User: The target is the condensation domain-containing protein from Granulicella mallensis.

Target sequence: MQQSAEKSIWIGMAAVKPRPGSETLSGSVSGAFVNVLTWASDSFEFREKAKELMDYLALDLIGVEDEEPLSERQKTGDMEPDITQIALEMKDNLRSIRYTTFHTWTETNA

Starting nanobody, numbered sequentially: EVQLLESGGGLVQPGGSLRLSCAASGRTSRIIGMGWFRQAPGKGREFVATIAWGSDSTYYGDSVKGRFTISRDNSKNTAYLQMNSLRAEDTAVYYCAAAGLNGYFSLDEEGFDYWGQGTQVTVSS

This is the structural model for those sequences.
């Protein structure tokens, strides 16, 4: 019997863009990257939760990259201090979805 | 700062209906979701319903699903909770709550940054 897919904290990078009329990001922003953290059993569940988050934020999810269990991310290098703090806070809430600071861009140079 | 003004509470018989309103003022462009929690005497706050401000996606607590409907009017920065088929167990103080862009999405209290003062709903014959 395969062990049931047990949830762990996953991290991945979401690429997003504002929906028409959205004020979640400033009006000059054409896109952004943001780290998403959530409890998930696999990549599919992670992507579904990322989509749920972006729907809530009125952002279009363009793609998700490098999603993996946080424990795997910890093995390969340093993590930003805010990721570490977020993960500590998440241990008490299995149903939350967390996200970090948006790294934005515009298509216009004035 | 966001301020939330609640209205619509009161006394109603079992099976009756009430409509709660919550109007947001201040820095309302920072709101990404609004909803209600409730607290009966001696209990913790219970999630009731929320509506995502941009997508109109709605979320309901299991105890109210099918009986309560949350909606909004963007022109007035107002959310509404239509409560139908009320039962004695719906008696509680109902708190309007709003979420900002805070790094957190959750349907528990921690997902919401702004809170109203509460309005009493009493369901009694």

Expert: All structures and outcomes here are computed predictions, untested by experiment.

User: If A52S and Y104G are the only changes to the starting template, does binding stay the same?

Expert: No, predicted binding falls sharply. In the template, binder Ala52 rests on target Tyr56, while binder Tyr104 hydrogen-bonds to target Asn93 and lies against Ser96 and Arg98. The variant has no reliable placement, so neither replacement can be singled out.

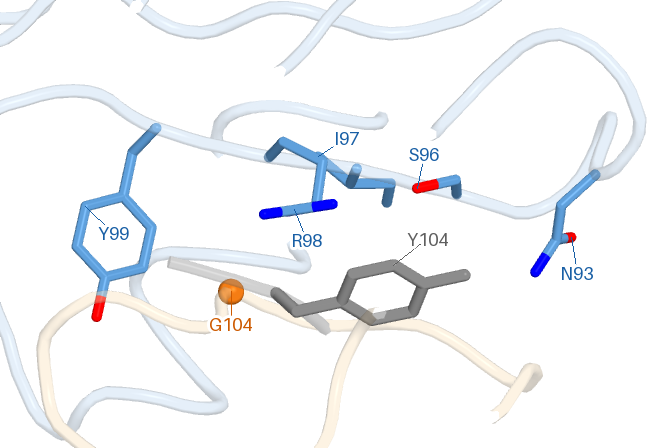
Y104G near target Asn93, Ser96 and Arg98, with the old side chain gray, the new orange and the target blue. Dashes in these pictures mark polar contacts in a single prediction; the text counts only contacts that most of the models share.

User: Should I worry about G103Q with Y104H?

Expert: Yes, binding is predicted to worsen greatly. Binder Gln103 keeps glycine's backbone hydrogen bonds to target Arg98 and Tyr99 and adds packing on Tyr99 and Thr100. Binder His104 loses the bond to target Asn93. The added contact does not rescue the pair.

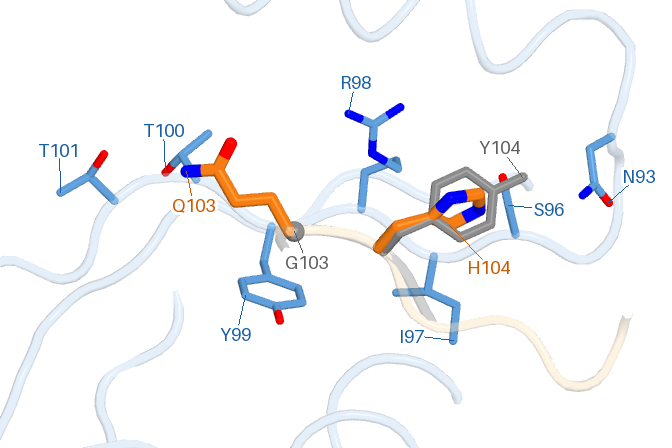
G103Q and Y104H beside target Asn93 and Ser96 through Thr101.

User: With S29D and L101R, does the binder hold on any differently?

Expert: Yes, it loses much of its predicted hold, and its position becomes uncertain. Binder Ser29 has no steady contact, but Leu101 sits against target Thr24 and Tyr99, where a charge may be unwelcome.

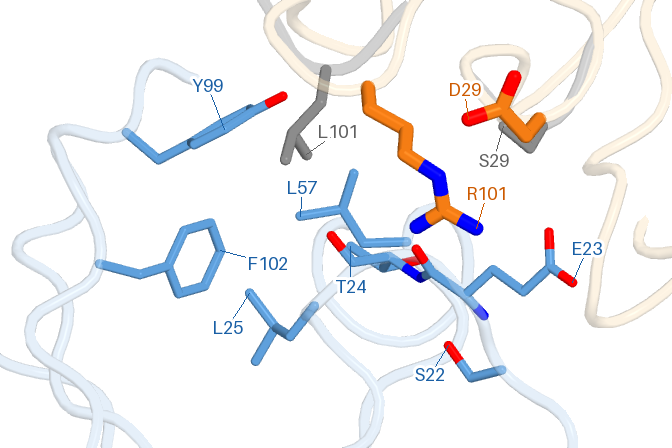
L101R and S29D overlaid on the template's pose, with target Thr24, Leu57 and Tyr99.

User: How would you classify the effect of L101P with F105Y?

Expert: Greatly decreased in the prediction, with no dependable arrangement. Binder Phe105 nestles among target Glu52, Leu53, Tyr56 and Ile97. A hydroxyl may suit that largely greasy site poorly, or proline may distort the binder's CDR3 loop.

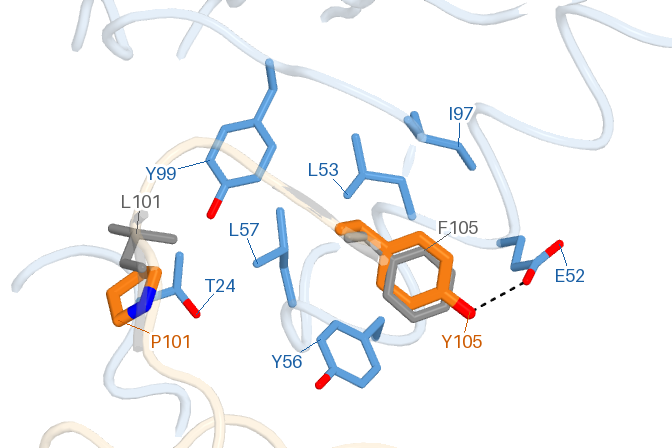
F105Y and L101P with target Thr24, Leu53, Tyr56, Ile97 and Tyr99.

User: Does G103F with S106T bind weaker or stronger than the template?

Expert: Much weaker, the prediction suggests, and the complex is poorly defined. Both replacements add bulk, at binder Gly103, whose backbone pairs with target Tyr99, and binder Ser106, which touches target Ser96. Crowding is plausible.

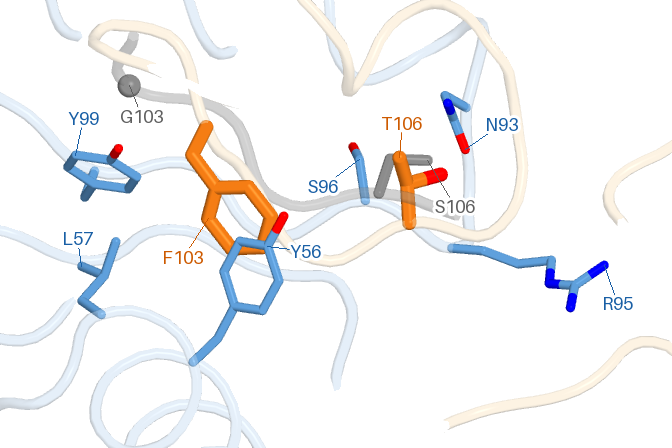
G103F and S106T overlaid on the template's pose, near target Ser96 and Tyr99.

User: What are S57P and L101F likely to do?

Expert: They enhance predicted binding, and this design becomes the template. Binder Pro57 meets target Asp55, where serine has no steady contact. Binder Phe101 keeps target Thr24 and Tyr99 and also reaches Leu25, Leu57 and Phe102. Broader hydrophobic contact may help, though either replacement could be responsible.

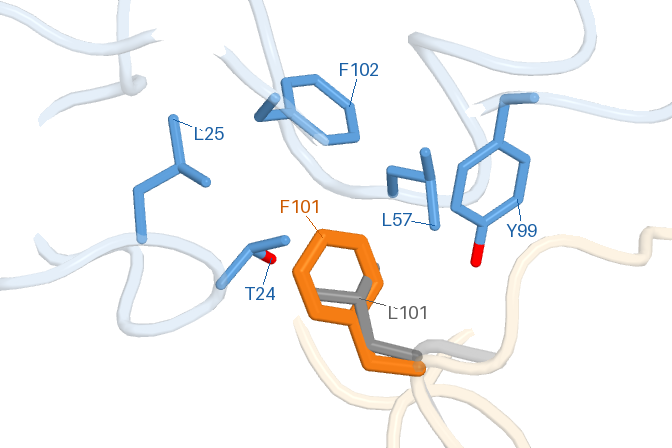
L101F among target Thr24, Leu25, Leu57, Tyr99 and Phe102.

User: If only G33E and S106T differ from this template, is binding the same?

Expert: No, it is predicted to drop steeply, with no convincing docking. Binder Gly33 grazes target Tyr56, so glutamate may force bulk and charge against the ring. Threonine could also disturb binder Ser106's contact with target Ser96.

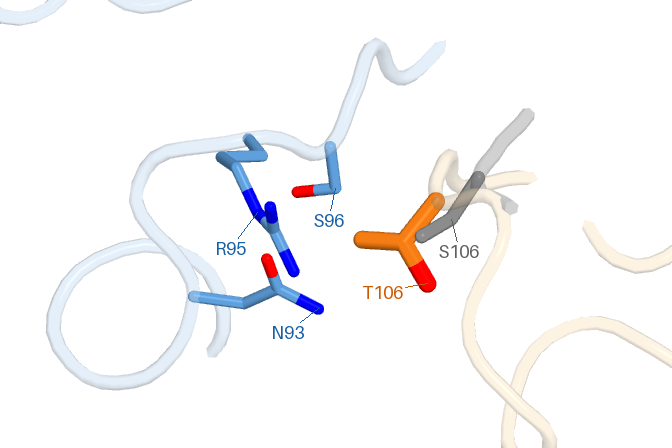
S106T overlaid on the template's pose, near target Asn93, Arg95 and Ser96.

User: Are A99F and G103D cause for concern?

Expert: Yes, modelled binding is far worse and the placement unreliable. Binder Ala99 only brushes target Tyr56 and may lack room for a ring. Aspartate might instead upset binder Gly103's backbone bonds to target Arg98 and Tyr99.

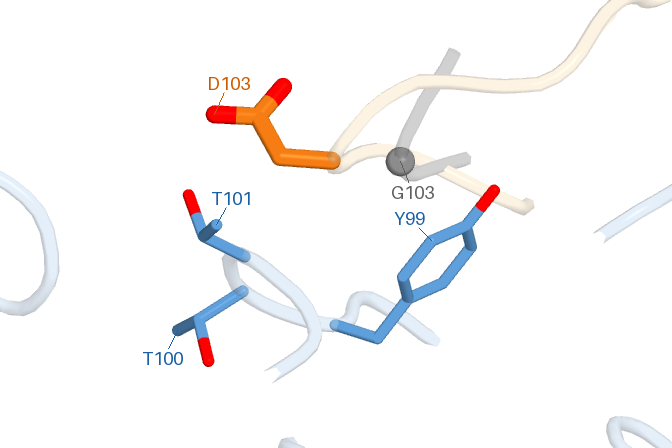
G103D beside target Tyr99, Thr100 and Thr101.

User: Does swapping in Y104I and F105V change the grip?

Expert: Yes, the predicted grip is far weaker, with no clear bound position. Binder Phe105 both fills its site and pairs its backbone with target Ile97. Valine would fill less, and adjacent beta-branched residues may strain the binder loop.

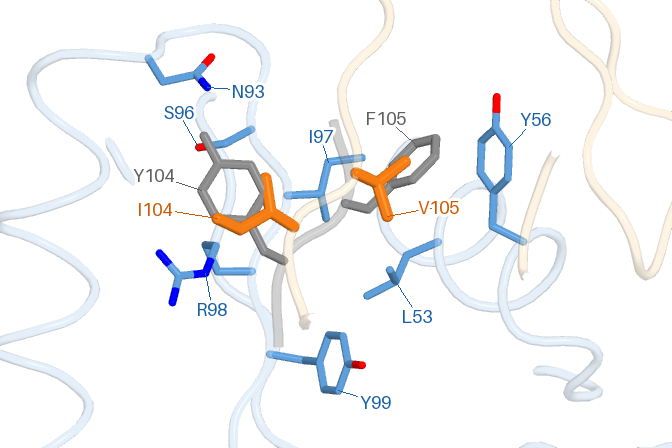
F105V and Y104I near target Leu53, Tyr56, Ile97 and Arg98.

User: Is binding increased, decreased or unchanged by G33L with Y59F?

Expert: Decreased, by a wide predicted margin. Binder Leu33 and Pro57 now lie against target Tyr56, but binder Ile32 and residue 59 lose that contact, and binder Phe105 leaves target Glu52. Leucine may displace its neighbours, or the lost hydroxyl may matter.

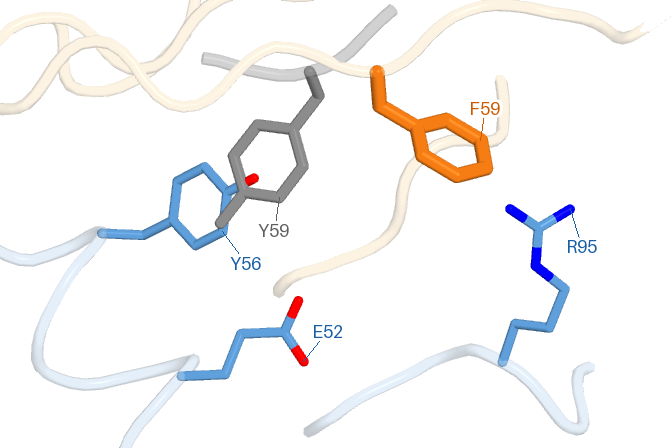
Y59F near target Glu52, Tyr56 and Arg95.

User: Weaker or stronger with G33D and A99V?

Expert: Far weaker, by prediction, and no trustworthy complex emerges. Both enlarge small binder residues that skim target Tyr56, again suggesting little spare room there.

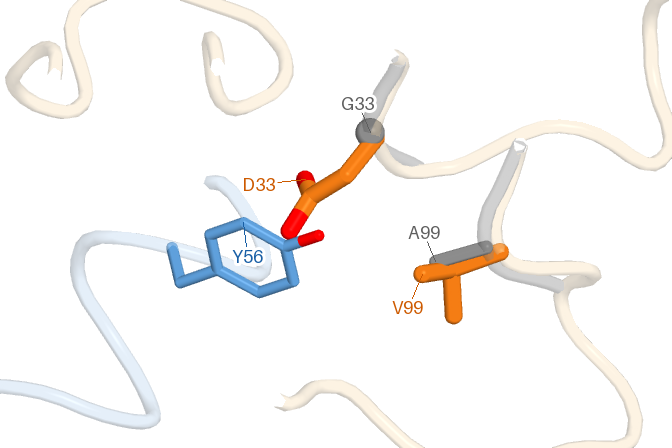
G33D and A99V overlaid on the template's pose, with target Tyr56.

User: What should I expect from G54N with Y104S?

Expert: Better predicted binding, making this the template. Binder Asn54, like glycine, only grazes target Ala58. Binder Ser104 stays against target Arg98 but gives up Asn93 and Ser96. The tyrosine is therefore dispensable here, though the contacts don't explain the gain.

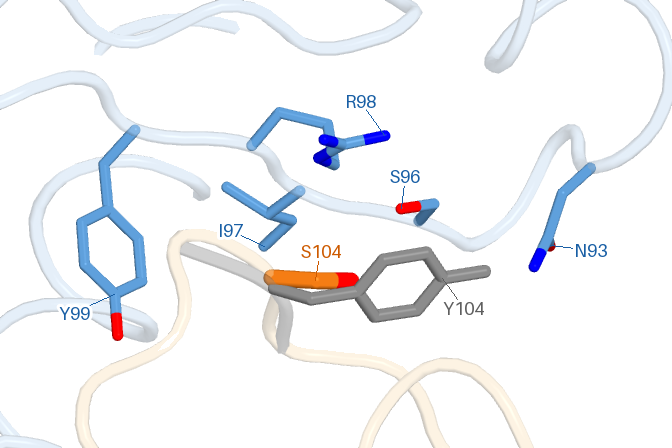
Y104S near target Asn93, Ser96 and Arg98.

User: With just P57T and F101D, does binding stay the same?

Expert: No, it is computed to decrease greatly. Binder Thr57 loses target Asp55, and binder Asp101 trades broad hydrophobic packing for a hydrogen bond to target Tyr99. Binder Asn102 loses its backbone bond to that tyrosine. A new salt bridge from binder Asp108 to target Arg95 apparently cannot compensate.

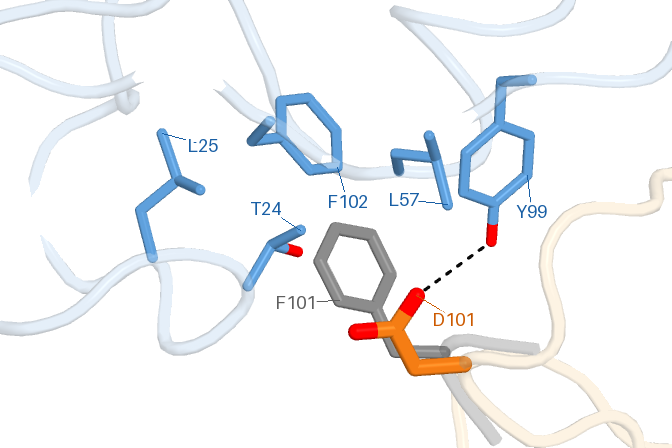
F101D among target Thr24, Leu25, Leu57, Tyr99 and Phe102.

User: Might G103M with E110Q wreck binding?

Expert: Yes, predicted binding suffers badly. Binder Met103 keeps the backbone bonds and adds contact with target Tyr99 and Thr100, while binder Tyr59 settles on target Tyr56. But binder Gln110 loses glutamate's salt bridge to target Arg98 and hydrogen bonds to Asn93 and Ser96. That loss may matter, though methionine could contribute.

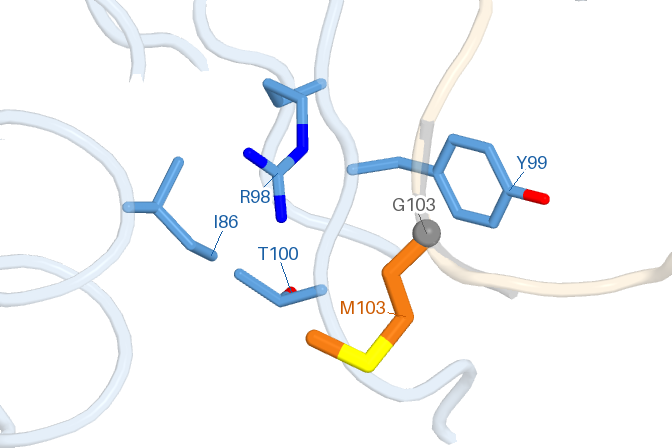
G103M beside target Ile86, Arg98, Tyr99 and Thr100.

User: Do F101L and S104T alter the hold?

Expert: Yes, the predicted hold improves, and this becomes the template. Binder Leu101 gives up target Leu25 but retains Thr24, Leu57, Tyr99 and Phe102. Binder Thr104 stays against target Arg98 and adds a hydrogen bond to it, a plausible but unisolated source of the gain.

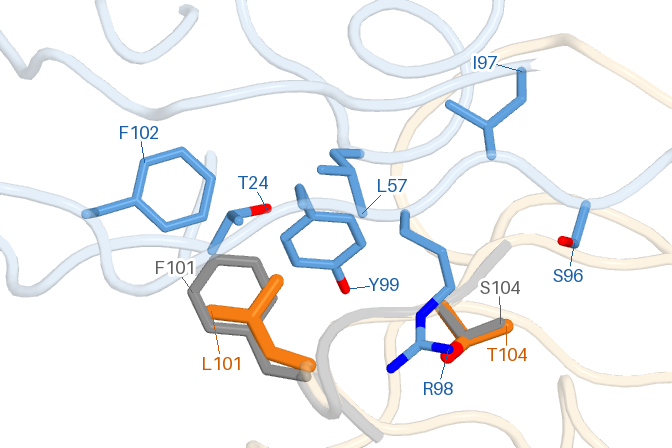
F101L and S104T with target Thr24, Leu57, Arg98, Tyr99 and Phe102.

User: How do you classify I32L with Y59A?

Expert: Strongly decreased in the model, so the template stays. Binder residue 32 shifts from target Tyr56 and Leu57 to Thr24, which binder Leu101 no longer touches. Binder Ala59 cannot make tyrosine's hydrogen bond to target Glu52. Both changes appear to loosen contact with the target's helix.

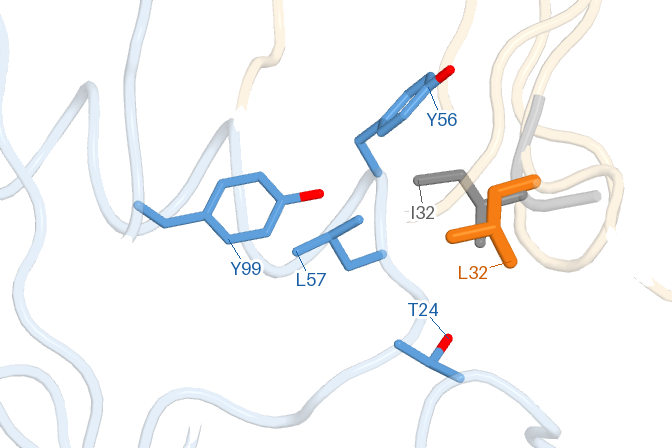
I32L near target Thr24, Tyr56, Leu57 and Tyr99.

User: Which design is best overall, and what does this target want?

Expert: The best carries G54N, S57P and Y104T relative to the start, with Leu101 restored. It has a confidently modelled interface and far better predicted binding than the starting nanobody.

Final sequence: EVQLLESGGGLVQPGGSLRLSCAASGRTSRIIGMGWFRQAPGKGREFVATIAWNSDPTYYGDSVKGRFTISRDNSKNTAYLQMNSLRAEDTAVYYCAAAGLNGTFSLDEEGFDYWGQGTQVTVSS

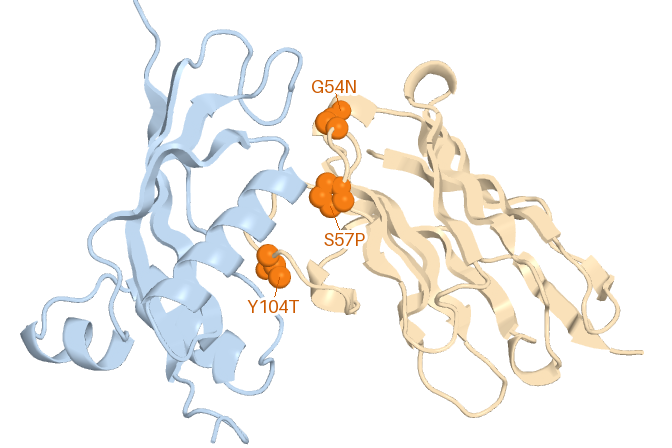
The final complex, with the target pale blue, the binder pale orange and changed side chains as orange spheres.

The predictions favor a CDR3 whose backbone, at binder Asn102, Gly103 and Phe105, hydrogen-bonds along target Ile97 to Tyr99. They favor phenylalanine at binder 105, against target Leu53, Tyr56 and Ile97, and leucine or phenylalanine at binder 101, against target Thr24, Leu57, Tyr99 and Phe102. A small hydroxyl side chain suits binder 104 beside target Arg98, and binder Asp108 and Glu110 supply hydrogen bonds to target Asn93.

Along the target's helix, they favor binder Ile32 and Ala52 on Tyr56, binder Ser55 and Pro57 at Asp55, and binder Tyr59 bonding to Glu52. Since replacements come in pairs, the cautions are inferences: avoid charge at binder 101, enlarging binder Gly33, Ala99, Gly103 or Ser106, and neutralizing binder Glu110.